# Antibody substitutions against 4a-hydroxytetrahydrobiopterin dehydratase

The starting design is an antibody Fv that sits across strands and adjoining loops of a bacterial 4a-hydroxytetrahydrobiopterin dehydratase. All structures and binding effects described here are computed, not measured.

Target: MEVIPIEQLENYLADMKHWFIEGSSITKNYVFPNFKDAISFVNKIADLAEKENHHPDIKIFNYRNVTISLSTHSAGGVTEKDINFAKSVDSLY

Starting design: VH: QVQLKESGPGLVAPSQSLSITCTVSGFSRDDEEDHWVRQPPGKGLEWLGVIGDDGETNYNSALMSRVSISKDNSKSQVFLKMKSLQTDDTAMYYCARFVIDQEALVIIIKYWGQGTSVTVSS VL: QAVVTQESALTTSPGETVTLTCRSSTGAVSIENFPNWVQEKPDHLFTGLIGGISSRVPGVPARFSGSLIGDKAALTITGAQTEDEAIYFCALEYNIQWVFGGGTKLTVL

Modelled complex:
């Protein structure tokens, strides 16, 4: 797994609505109408993470906001694995 | 389009309670929350609280002992109640609709009522 | 409690570009605060302009844009018009609490 250089990463993100580069990660903030919907989304992500053996950073705040951050820390940055996982997370939303 | 209209008492004596009704007309496909905001004369806006689609409420922490928000979905009405009014509660009172835009992943202050004037005076 | 700070007054001319700013006492403004901009015209006519940093409310003229500049949220009016003379409030969310700034009185001469 190779770290994607910043210029190429920006090209990937051009097709990935609302994902942005944050440090050595890619991050997206999701908003829900209530806490239960936010938790339900997190539980779907947990199932995906176990299936793919790839685990994002997940933050729930203000009861209805979910932040997902992805990197491949064994590689020291964002890889194709993170890109593919991010697309799968979007399909769960 | 959503339209909001406040209806309130106009004049209230000190120490009395305030009740304002926001009547909502029109419909929207977006998830929406109903908020109350006030503006004292010559001053800025102060958020009072919110009632969500599911009936959950959250209030301005400085006012939470005096503020109550409820709604009646069958009448498309949202209610603000405040107790123990004093002269510094004199303000224009607005209902506003915040939209949870799931396409843009943001919260937008989208619709405002015309406001209703409340004067607290003896 | 968080304090949201805006310029008290700004003056511009028709056709000029003007930027209003919105600062948080708690640190850098981000998408997590859902920065919003609201316009007040006489008499107490409030209109939402921008939500969530840069999302324009439908029907708002394209000359209004929102962004983050450094640690602040910003509202830019590109090619100001005389009807843009108004008071502009920003609003930030903190842990379910919404805090409005004091408003910027924009004069267009």
């Amino acid at each position: 797994m190779e770290v994607i250089p910043i210029e190429q990463l920006e090209n990937y993100l051009a097709d990935m609505k609302h994902w942005f580069i944050e440090g050595s990660s890619i991050t997206k903030n999701y908003v829900f109408p209530n806490f239960k919907d936010a938790i339900s989304f997190v539980n779907k992500i947990a199932d995906l993470a176990e299936k793919e053996n790839h685990h994002p950073d997940i933050k729930i705040f203000n009861y209805r906001n979910v932040t997902i951050s992805l990197s491949t820390h064994s590689a020291g940055g964002v890889t194709e694995k993170d890109i593919n996982f991010a697309k799968s997370v979007d399909s769960l939303y | 389009q959503v339209q909001l209209k406040e209806s309130g008492p106009g004049l209230v004596a000190p120490s009395q309670s305030l009740s304002i009704t926001c009547t909502v007309s029109g419909f929207s496909r977006d998830d929406e929350e109903d908020h109350w905001v006030r503006q004292p004369p010559g001053k800025g806006l102060e958020w009072l609280g919110v009632i969500g689609d599911d009936g959950e409420t959250n209030y301005n922490s400085a006012l939470m002992s005096r503020v109550s928000i409820s709604k009646d979905n069958s009448k498309s009405q949202v209610f603000l109640k405040m107790k123990s009014l004093q002269t510094d509660d004199t303000a224009m009172y607005y209902c506003a609709r915040f939209v949870i835009d799931q396409e843009a992943l943001v919260i937008i202050i989208k619709y405002w009522g015309q406001g209703t004037s409340v004067t607290v005076s003896s | 409690q968080a304090v949201v700070t805006q310029e008290s007054a700004l003056t511009t001319s028709p056709g000029e570009t003007v930027t209003l700013t919105c600062r948080s006492s708690t640190g850098a403004v981000s998408i997590e605060n859902f920065p919003n901009w609201v316009q007040e015209k006489p008499d107490h006519l409030f209109t939402g302009l921008i939500g969530g940093i840069s999302s324009r409310v439908p029907g708002v003229p394209a000359r209004f844009s929102g962004s983050l500049i450094g640690d602040k949220a910003a509202l830019t009016i590109t090619g100001a018009q005389t009807e843009d003379e108004a008071i502009y409030f920003c609003a930030l969310e903190y842990n379910i609490q919404w805090v409005f700034g004091g408003g910027t009185k924009l004069t267009v001469l």

Numbering is sequential along each chain rather than by antibody convention. Antibody residues are labelled heavy or light, and all others belong to the target.

In CDR-H3, heavy Ile100 rests on target Val31 and Pro33, heavy Leu105 lies against His18 and Tyr93, and heavy Glu103 makes a backbone hydrogen bond to His18. Heavy Asp31 also meets Pro33. Target Arg64 touches heavy Ile107 and forms salt bridges with heavy Glu33 and light Glu93.

Light Glu32 contacts target Phe61, light Phe34 covers Val31 and Asn65, and light Asn95 and light Ile96 hold the loop carrying Asn62 and Tyr63. Each mutant is built from and compared with the parent, the best design so far.

## Heavy Q102K/A104L

Q: Heavy Gln102 only grazes target Val31, Phe32, Pro33 and Tyr93, as heavy Ala104 does His18. What happens with lysine and leucine in their places?

A: The mutant is inferior by the score, and the parent stays. It has no reliable modelled placement, so contacts cannot explain the loss.

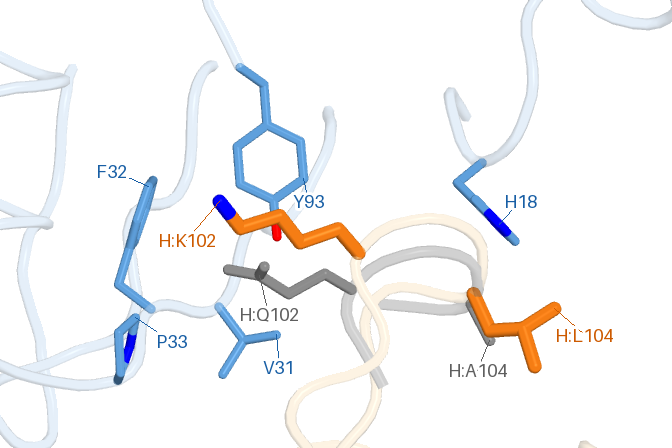
Heavy Q102K/A104L is shown with target His18, Val31, Pro33 and Tyr93, with old side chains gray, new ones orange and target residues blue. Each close-up shows one of several predicted models, with close polar atoms joined by dashes; the text counts only contacts that most of the models share.

## Heavy D31I/A104S and light N95V

Q: Heavy Asp31 rests on target Pro33, heavy Ala104 skims His18, and light Asn95 makes a backbone hydrogen bond to Asn62. How do isoleucine, serine and valine compare?

A: Together they are predicted to diminish binding and are dropped. The pose is uncertain, and no single substitution can be blamed.

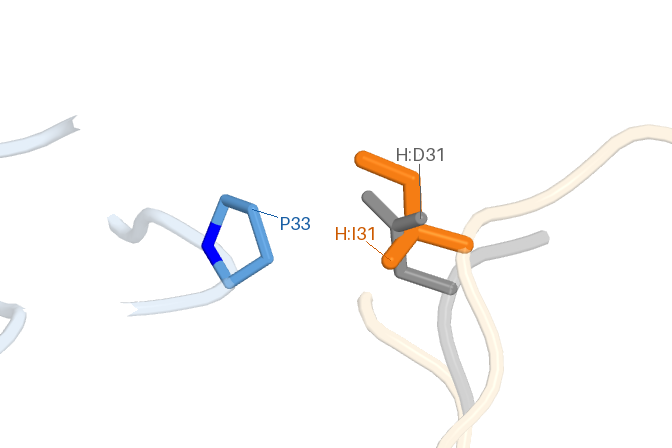
Heavy D31I is shown beside target Pro33.

## Heavy D54Y/L105E and light I96S

Q: Heavy Asp54 brushes target Asn34, heavy Leu105 contacts His18 and Tyr93, and light Ile96 meets Asn62 and Tyr63. What do tyrosine, glutamate and serine do here?

A: By the score, the mutant is inferior, so the parent remains. No dependable pose emerges, though placing a charge where leucine meets aromatic rings may be costly.

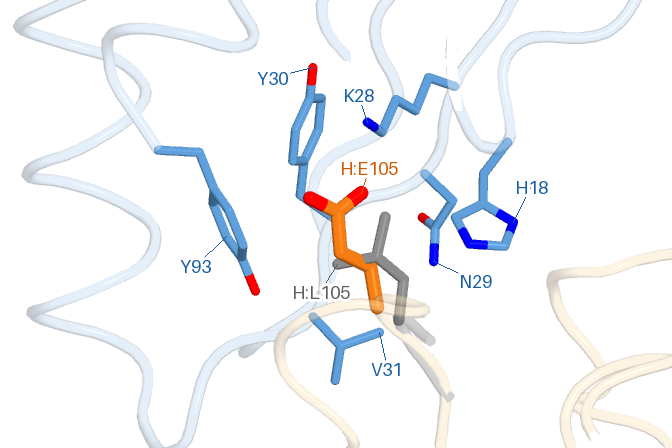
Heavy L105E appears with target His18, Tyr30 and Tyr93.

## Heavy N58H/I100V

Q: Heavy Asn58 scarcely reaches target Tyr63, while heavy Ile100 sits on Val31 and Pro33. What follows from histidine and the smaller valine?

A: The pair is predicted to boost binding, and this mutant becomes the parent. Heavy His58 settles against Tyr63, heavy Val100 touches Phe32 as well as Val31 and Pro33, and heavy Gln102 gains a hydrogen bond to Tyr93. Ring contact and a closer fit of CDR-H3 may both contribute.

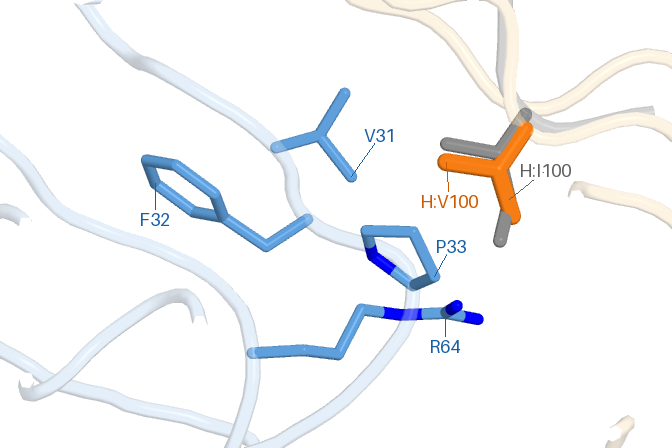
Heavy I100V is shown with target Val31, Phe32, Pro33 and Arg64.

## Light E93Q

Q: Light Glu93 forms a salt bridge with target Arg64. What if glutamine, similar in size but neutral, replaces it?

A: This mutant is superior by the score and takes over as parent. Light Gln93 gives up the bridge to lie against Asn62, and light Ile96 gains a backbone hydrogen bond to that residue. Heavy Glu33 already offers Arg64 a countercharge, so seating CDR-L3 may matter more than another acid.

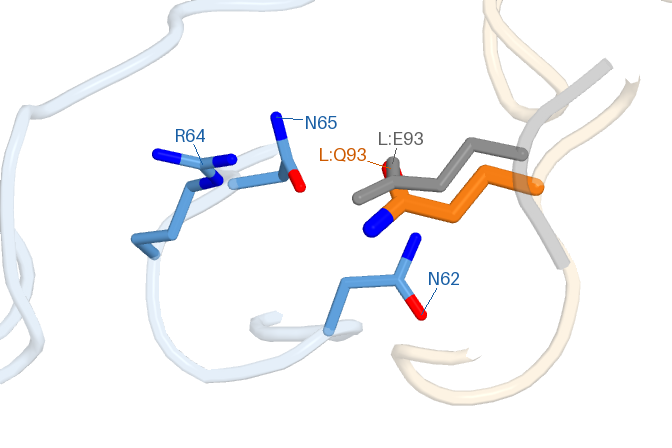
Light E93Q appears beside target Asn62, Arg64 and Asn65.

## Heavy D31S and light F34L

Q: Heavy Asp31 touches target Pro33, and light Phe34 touches Asn65. How do the smaller serine and leucine fare?

A: Predicted binding is about unchanged, and the parent is kept. Heavy Ser31 still meets Pro33, light Leu34 only skims Asn65, and heavy Leu105 and heavy Ile107 lose Val31. Neither the acid nor the ring appears essential.

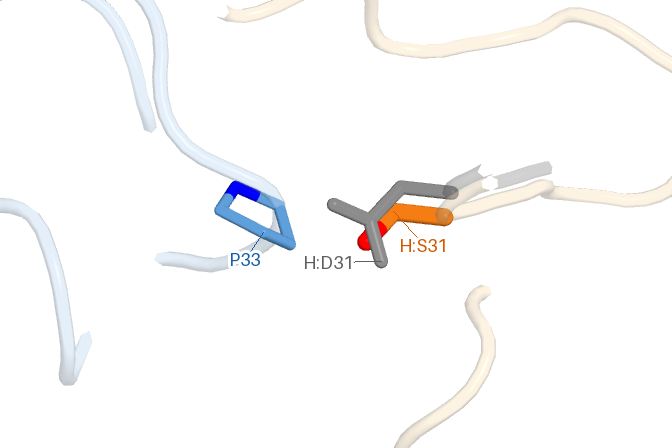
Heavy D31S is drawn with target Pro33.

## Light E32G/I96A

Q: Light Glu32 now has a salt bridge to target Lys59, a hydrogen bond to Thr67 and contact with Phe61. Light Ile96 lies against Asn62 and Tyr63. What comes of trimming them to glycine and alanine?

A: The mutant is roughly level by the score and is not adopted. Light Gly32 merely brushes Phe61 and Asn62, while light Ala96 keeps the backbone bond to Asn62 and contact with Tyr63. Light Phe34 regains Val31. The glutamate's polar bonds may do little more than repay the cost of shedding water.

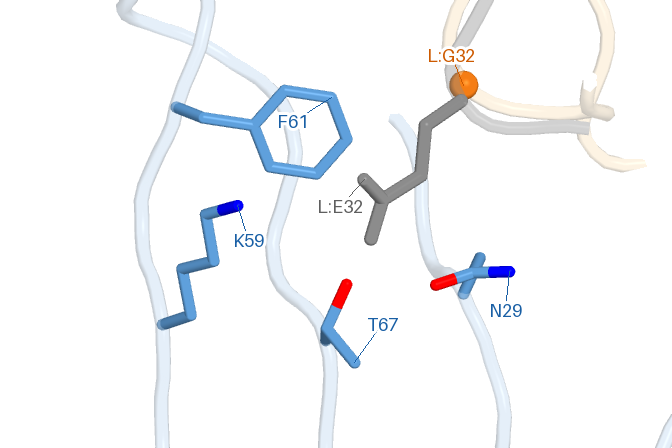
Light E32G is shown with target Asn29, Lys59, Phe61 and Thr67.

## Heavy H58Y/V100I and light I96L

Q: Heavy His58 meets target Tyr63, heavy Val100 meets Val31, and light Ile96 holds Asn62 and Tyr63. How do tyrosine, isoleucine and leucine serve instead?

A: They are predicted to diminish binding greatly and are discarded. The mutant cannot be placed with confidence. Crowding around Tyr63 or Val31 is one possible cause.

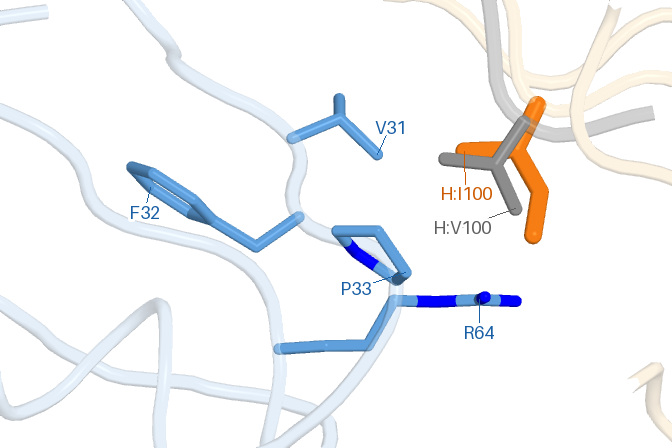
Heavy V100I appears with target Val31, Phe32, Pro33 and Arg64.

## Heavy Q102K and light E32S/Q93E

Q: Heavy Gln102 hydrogen-bonds to target Tyr93 and the Val31 backbone and touches Pro33. Light Glu32 engages Lys59, Phe61 and Thr67, and light Gln93 meets Asn62. What do lysine, serine and glutamate bring?

A: The result is inferior by the score, leaving the parent in place. Heavy Lys102 retains only packing with Tyr93, and light Ser32 only with Phe61. Salt bridges form from light Glu93 to Arg64 and heavy Glu103 to Lys17, but light Ile96 loses its hold on Asn62. This mirrors light E93Q and suggests that the Asn62 contacts matter, although the other substitutions cloud the comparison.

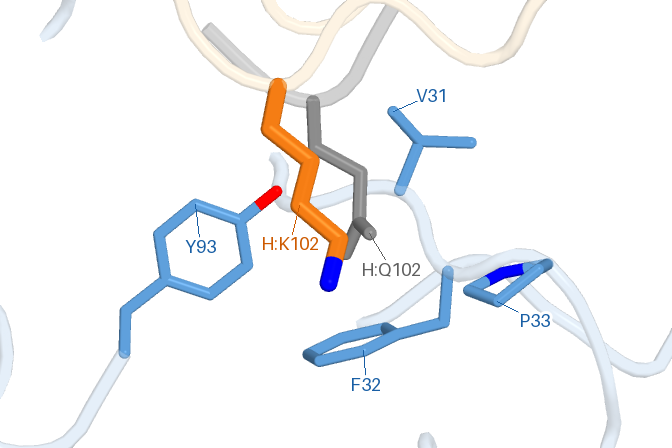
Heavy Q102K is drawn with target Val31, Phe32, Pro33 and Tyr93.

## Heavy L105H/V106W and light I31A

Q: Heavy Leu105 nestles among target His18, Lys28, Val31 and Tyr93, heavy Val106 grazes Val31, and light Ile31 rests on Asn29. What is the effect of histidine, tryptophan and alanine?

A: Far inferior by the score, the mutant is set aside. Its pose is unresolved, so a poor fit of the bulkier CDR-H3 is only a guess.

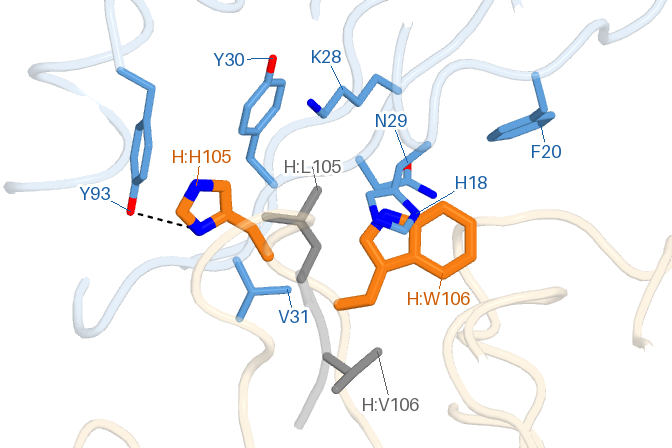
Heavy L105H/V106W is shown with target His18, Lys28, Val31 and Tyr93.

## Heavy Q102K and light E32G/Y94I

Q: Heavy Gln102 bonds to target Val31 and Tyr93, light Glu32 bonds to Lys59 and Thr67, and light Tyr94 hardly reaches Asn62. How do lysine, glycine and isoleucine compare?

A: The combination is predicted to boost binding and gives the new parent. Heavy Lys102 lies along Pro33 and Tyr93, while light Gly32 and light Ile94 make only glancing contacts. Heavy Asp54 now meets Asn34, heavy Glu103 forms a salt bridge with Lys17, and light Phe34 reaches Val31, though heavy Leu105 loses Lys28 and Val31. The gain may reflect a broad resettling, and no substitution earns sole credit. Heavy Q102K also occurs in earlier, inferior mutants.

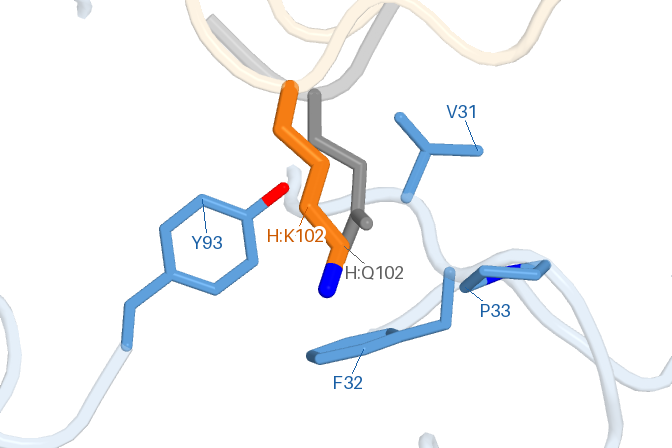
Heavy Q102K appears beside target Val31, Phe32, Pro33 and Tyr93.

## Heavy L105H and light F34Y

Q: Heavy Leu105 sits among target His18, Tyr30 and Tyr93, and light Phe34 covers Val31 and Asn65. What happens with the more polar histidine and tyrosine?

A: The substitutions are predicted to diminish binding and are not kept. Both preserve the old contacts. Heavy His105 adds Lys28 and a hydrogen bond to Tyr93, and light Tyr34 bonds to Asn65, but heavy Glu103 loses its bridge to Lys17. Burying polar groups may cost more than the new bonds return.

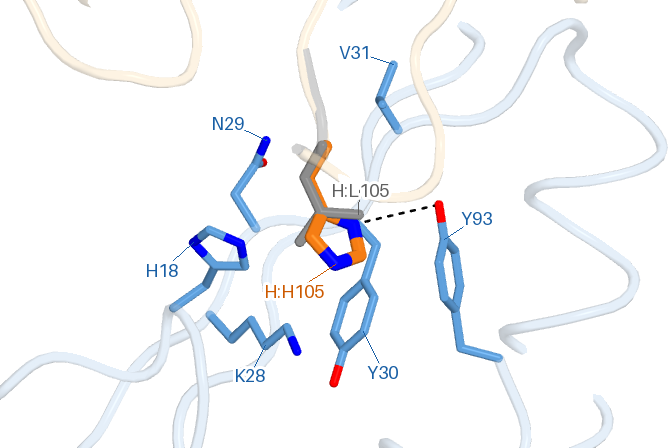
Heavy L105H is shown with target His18, Lys28, Tyr30 and Tyr93.

## Heavy D31W/I107S and light Q93R

Q: Heavy Asp31 contacts target Pro33, heavy Ile107 contacts Val31 and Arg64, and light Gln93 contacts Asn62. How do tryptophan, serine and arginine fare?

A: By the score they are far inferior, and the parent stands. There is no trustworthy pose, but lost nonpolar packing and a positive charge near Arg64 are plausible liabilities.

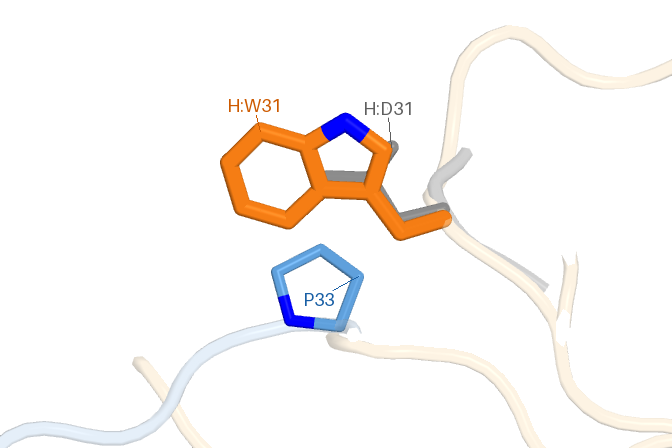
Heavy D31W is shown by target Pro33, with the mutant laid onto the parent's pose.

## Heavy H58F/D101Y

Q: Heavy His58 leans on target Tyr63, and heavy Asp101 just brushes Val31. What do phenylalanine and tyrosine change?

A: They are predicted to diminish binding sharply, so neither is carried forward. Without a reliable pose, the contacts offer no explanation.

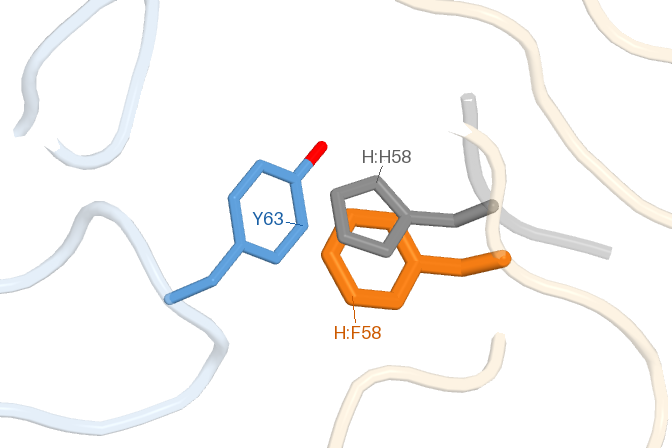
Heavy H58F is drawn beside target Tyr63.

## Heavy D101V and light I31H

Q: Heavy Asp101 and light Ile31 make only faint contact, with target Val31 and Asn29 respectively. What follows from valine and histidine?

A: The mutant is inferior by the score and is dropped. Heavy Val101 has no steady target contact, and light His31 only grazes Asn29. Heavy Lys102 loses Pro33, and heavy Glu103 loses its bridge to Lys17. The aspartate may help shape CDR-H3, though it is never changed alone.

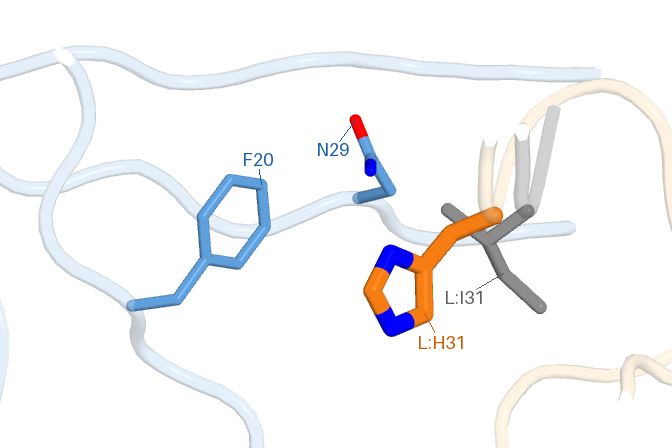
Light I31H appears with target Phe20 and Asn29.

## Light F34Q/I96S

Q: Light Phe34 covers target Val31 and Asn65, while light Ile96 holds Asn62 and Tyr63. How do the polar glutamine and serine compare?

A: The pair is superior by the score and is carried forward. Light Gln34 only skims Val31 and Asn65, and light Ser96 keeps the backbone bond to Asn62 and contact with Tyr63. Light Gly32 gains its own backbone hydrogen bond to Asn62, suggesting that less bulk lets the light chain settle closer.

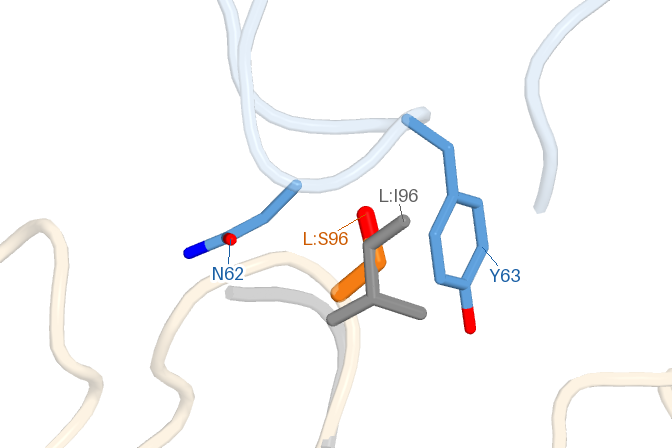
Light I96S is shown with target Asn62 and Tyr63.

## Heavy N58H/I100V/Q102K and light E32G/F34Q/E93Q/Y94I/I96S

This last parent is the best design overall. It is far superior to the start by the score, and its interface is predicted with confidence.

Final design: VH: QVQLKESGPGLVAPSQSLSITCTVSGFSRDDEEDHWVRQPPGKGLEWLGVIGDDGETHYNSALMSRVSISKDNSKSQVFLKMKSLQTDDTAMYYCARFVVDKEALVIIIKYWGQGTSVTVSS VL: QAVVTQESALTTSPGETVTLTCRSSTGAVSIGNQPNWVQEKPDHLFTGLIGGISSRVPGVPARFSGSLIGDKAALTITGAQTEDEAIYFCALQINSQWVFGGGTKLTVL

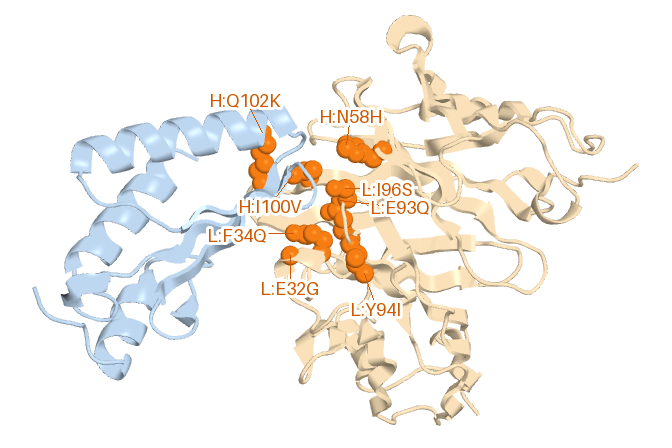
The whole final complex shows the target in pale blue, the binder in pale orange and side chains that differ from the start as orange spheres.

On the heavy chain, the predictions favor nonpolar contact with the target surface formed by His18, Tyr30 to Pro33, and Tyr93. Valine at heavy 100, leucine at heavy 105, isoleucine at heavy 107 and probably the hydrocarbon stem of heavy Lys102 supply it. Heavy His58 provides a ring against Tyr63, and heavy Glu33, never varied, provides an acid for Arg64.

On the light chain, they favor backbone hydrogen bonds to target Asn62 from light 32, 95 and 96, with small side chains at light 32 and 96. Neutral glutamine is preferred to glutamate at light 93, the only preference isolated by a single substitution.

The predictions argue against charged or polar residues at heavy 105, larger rings at heavy 58, bulky nonpolar residues at heavy 31, either charge at light 93 and replacing heavy Asp101, though most of this evidence comes from combined substitutions. An added salt bridge or side-chain hydrogen bond does not reliably improve predicted binding to this target.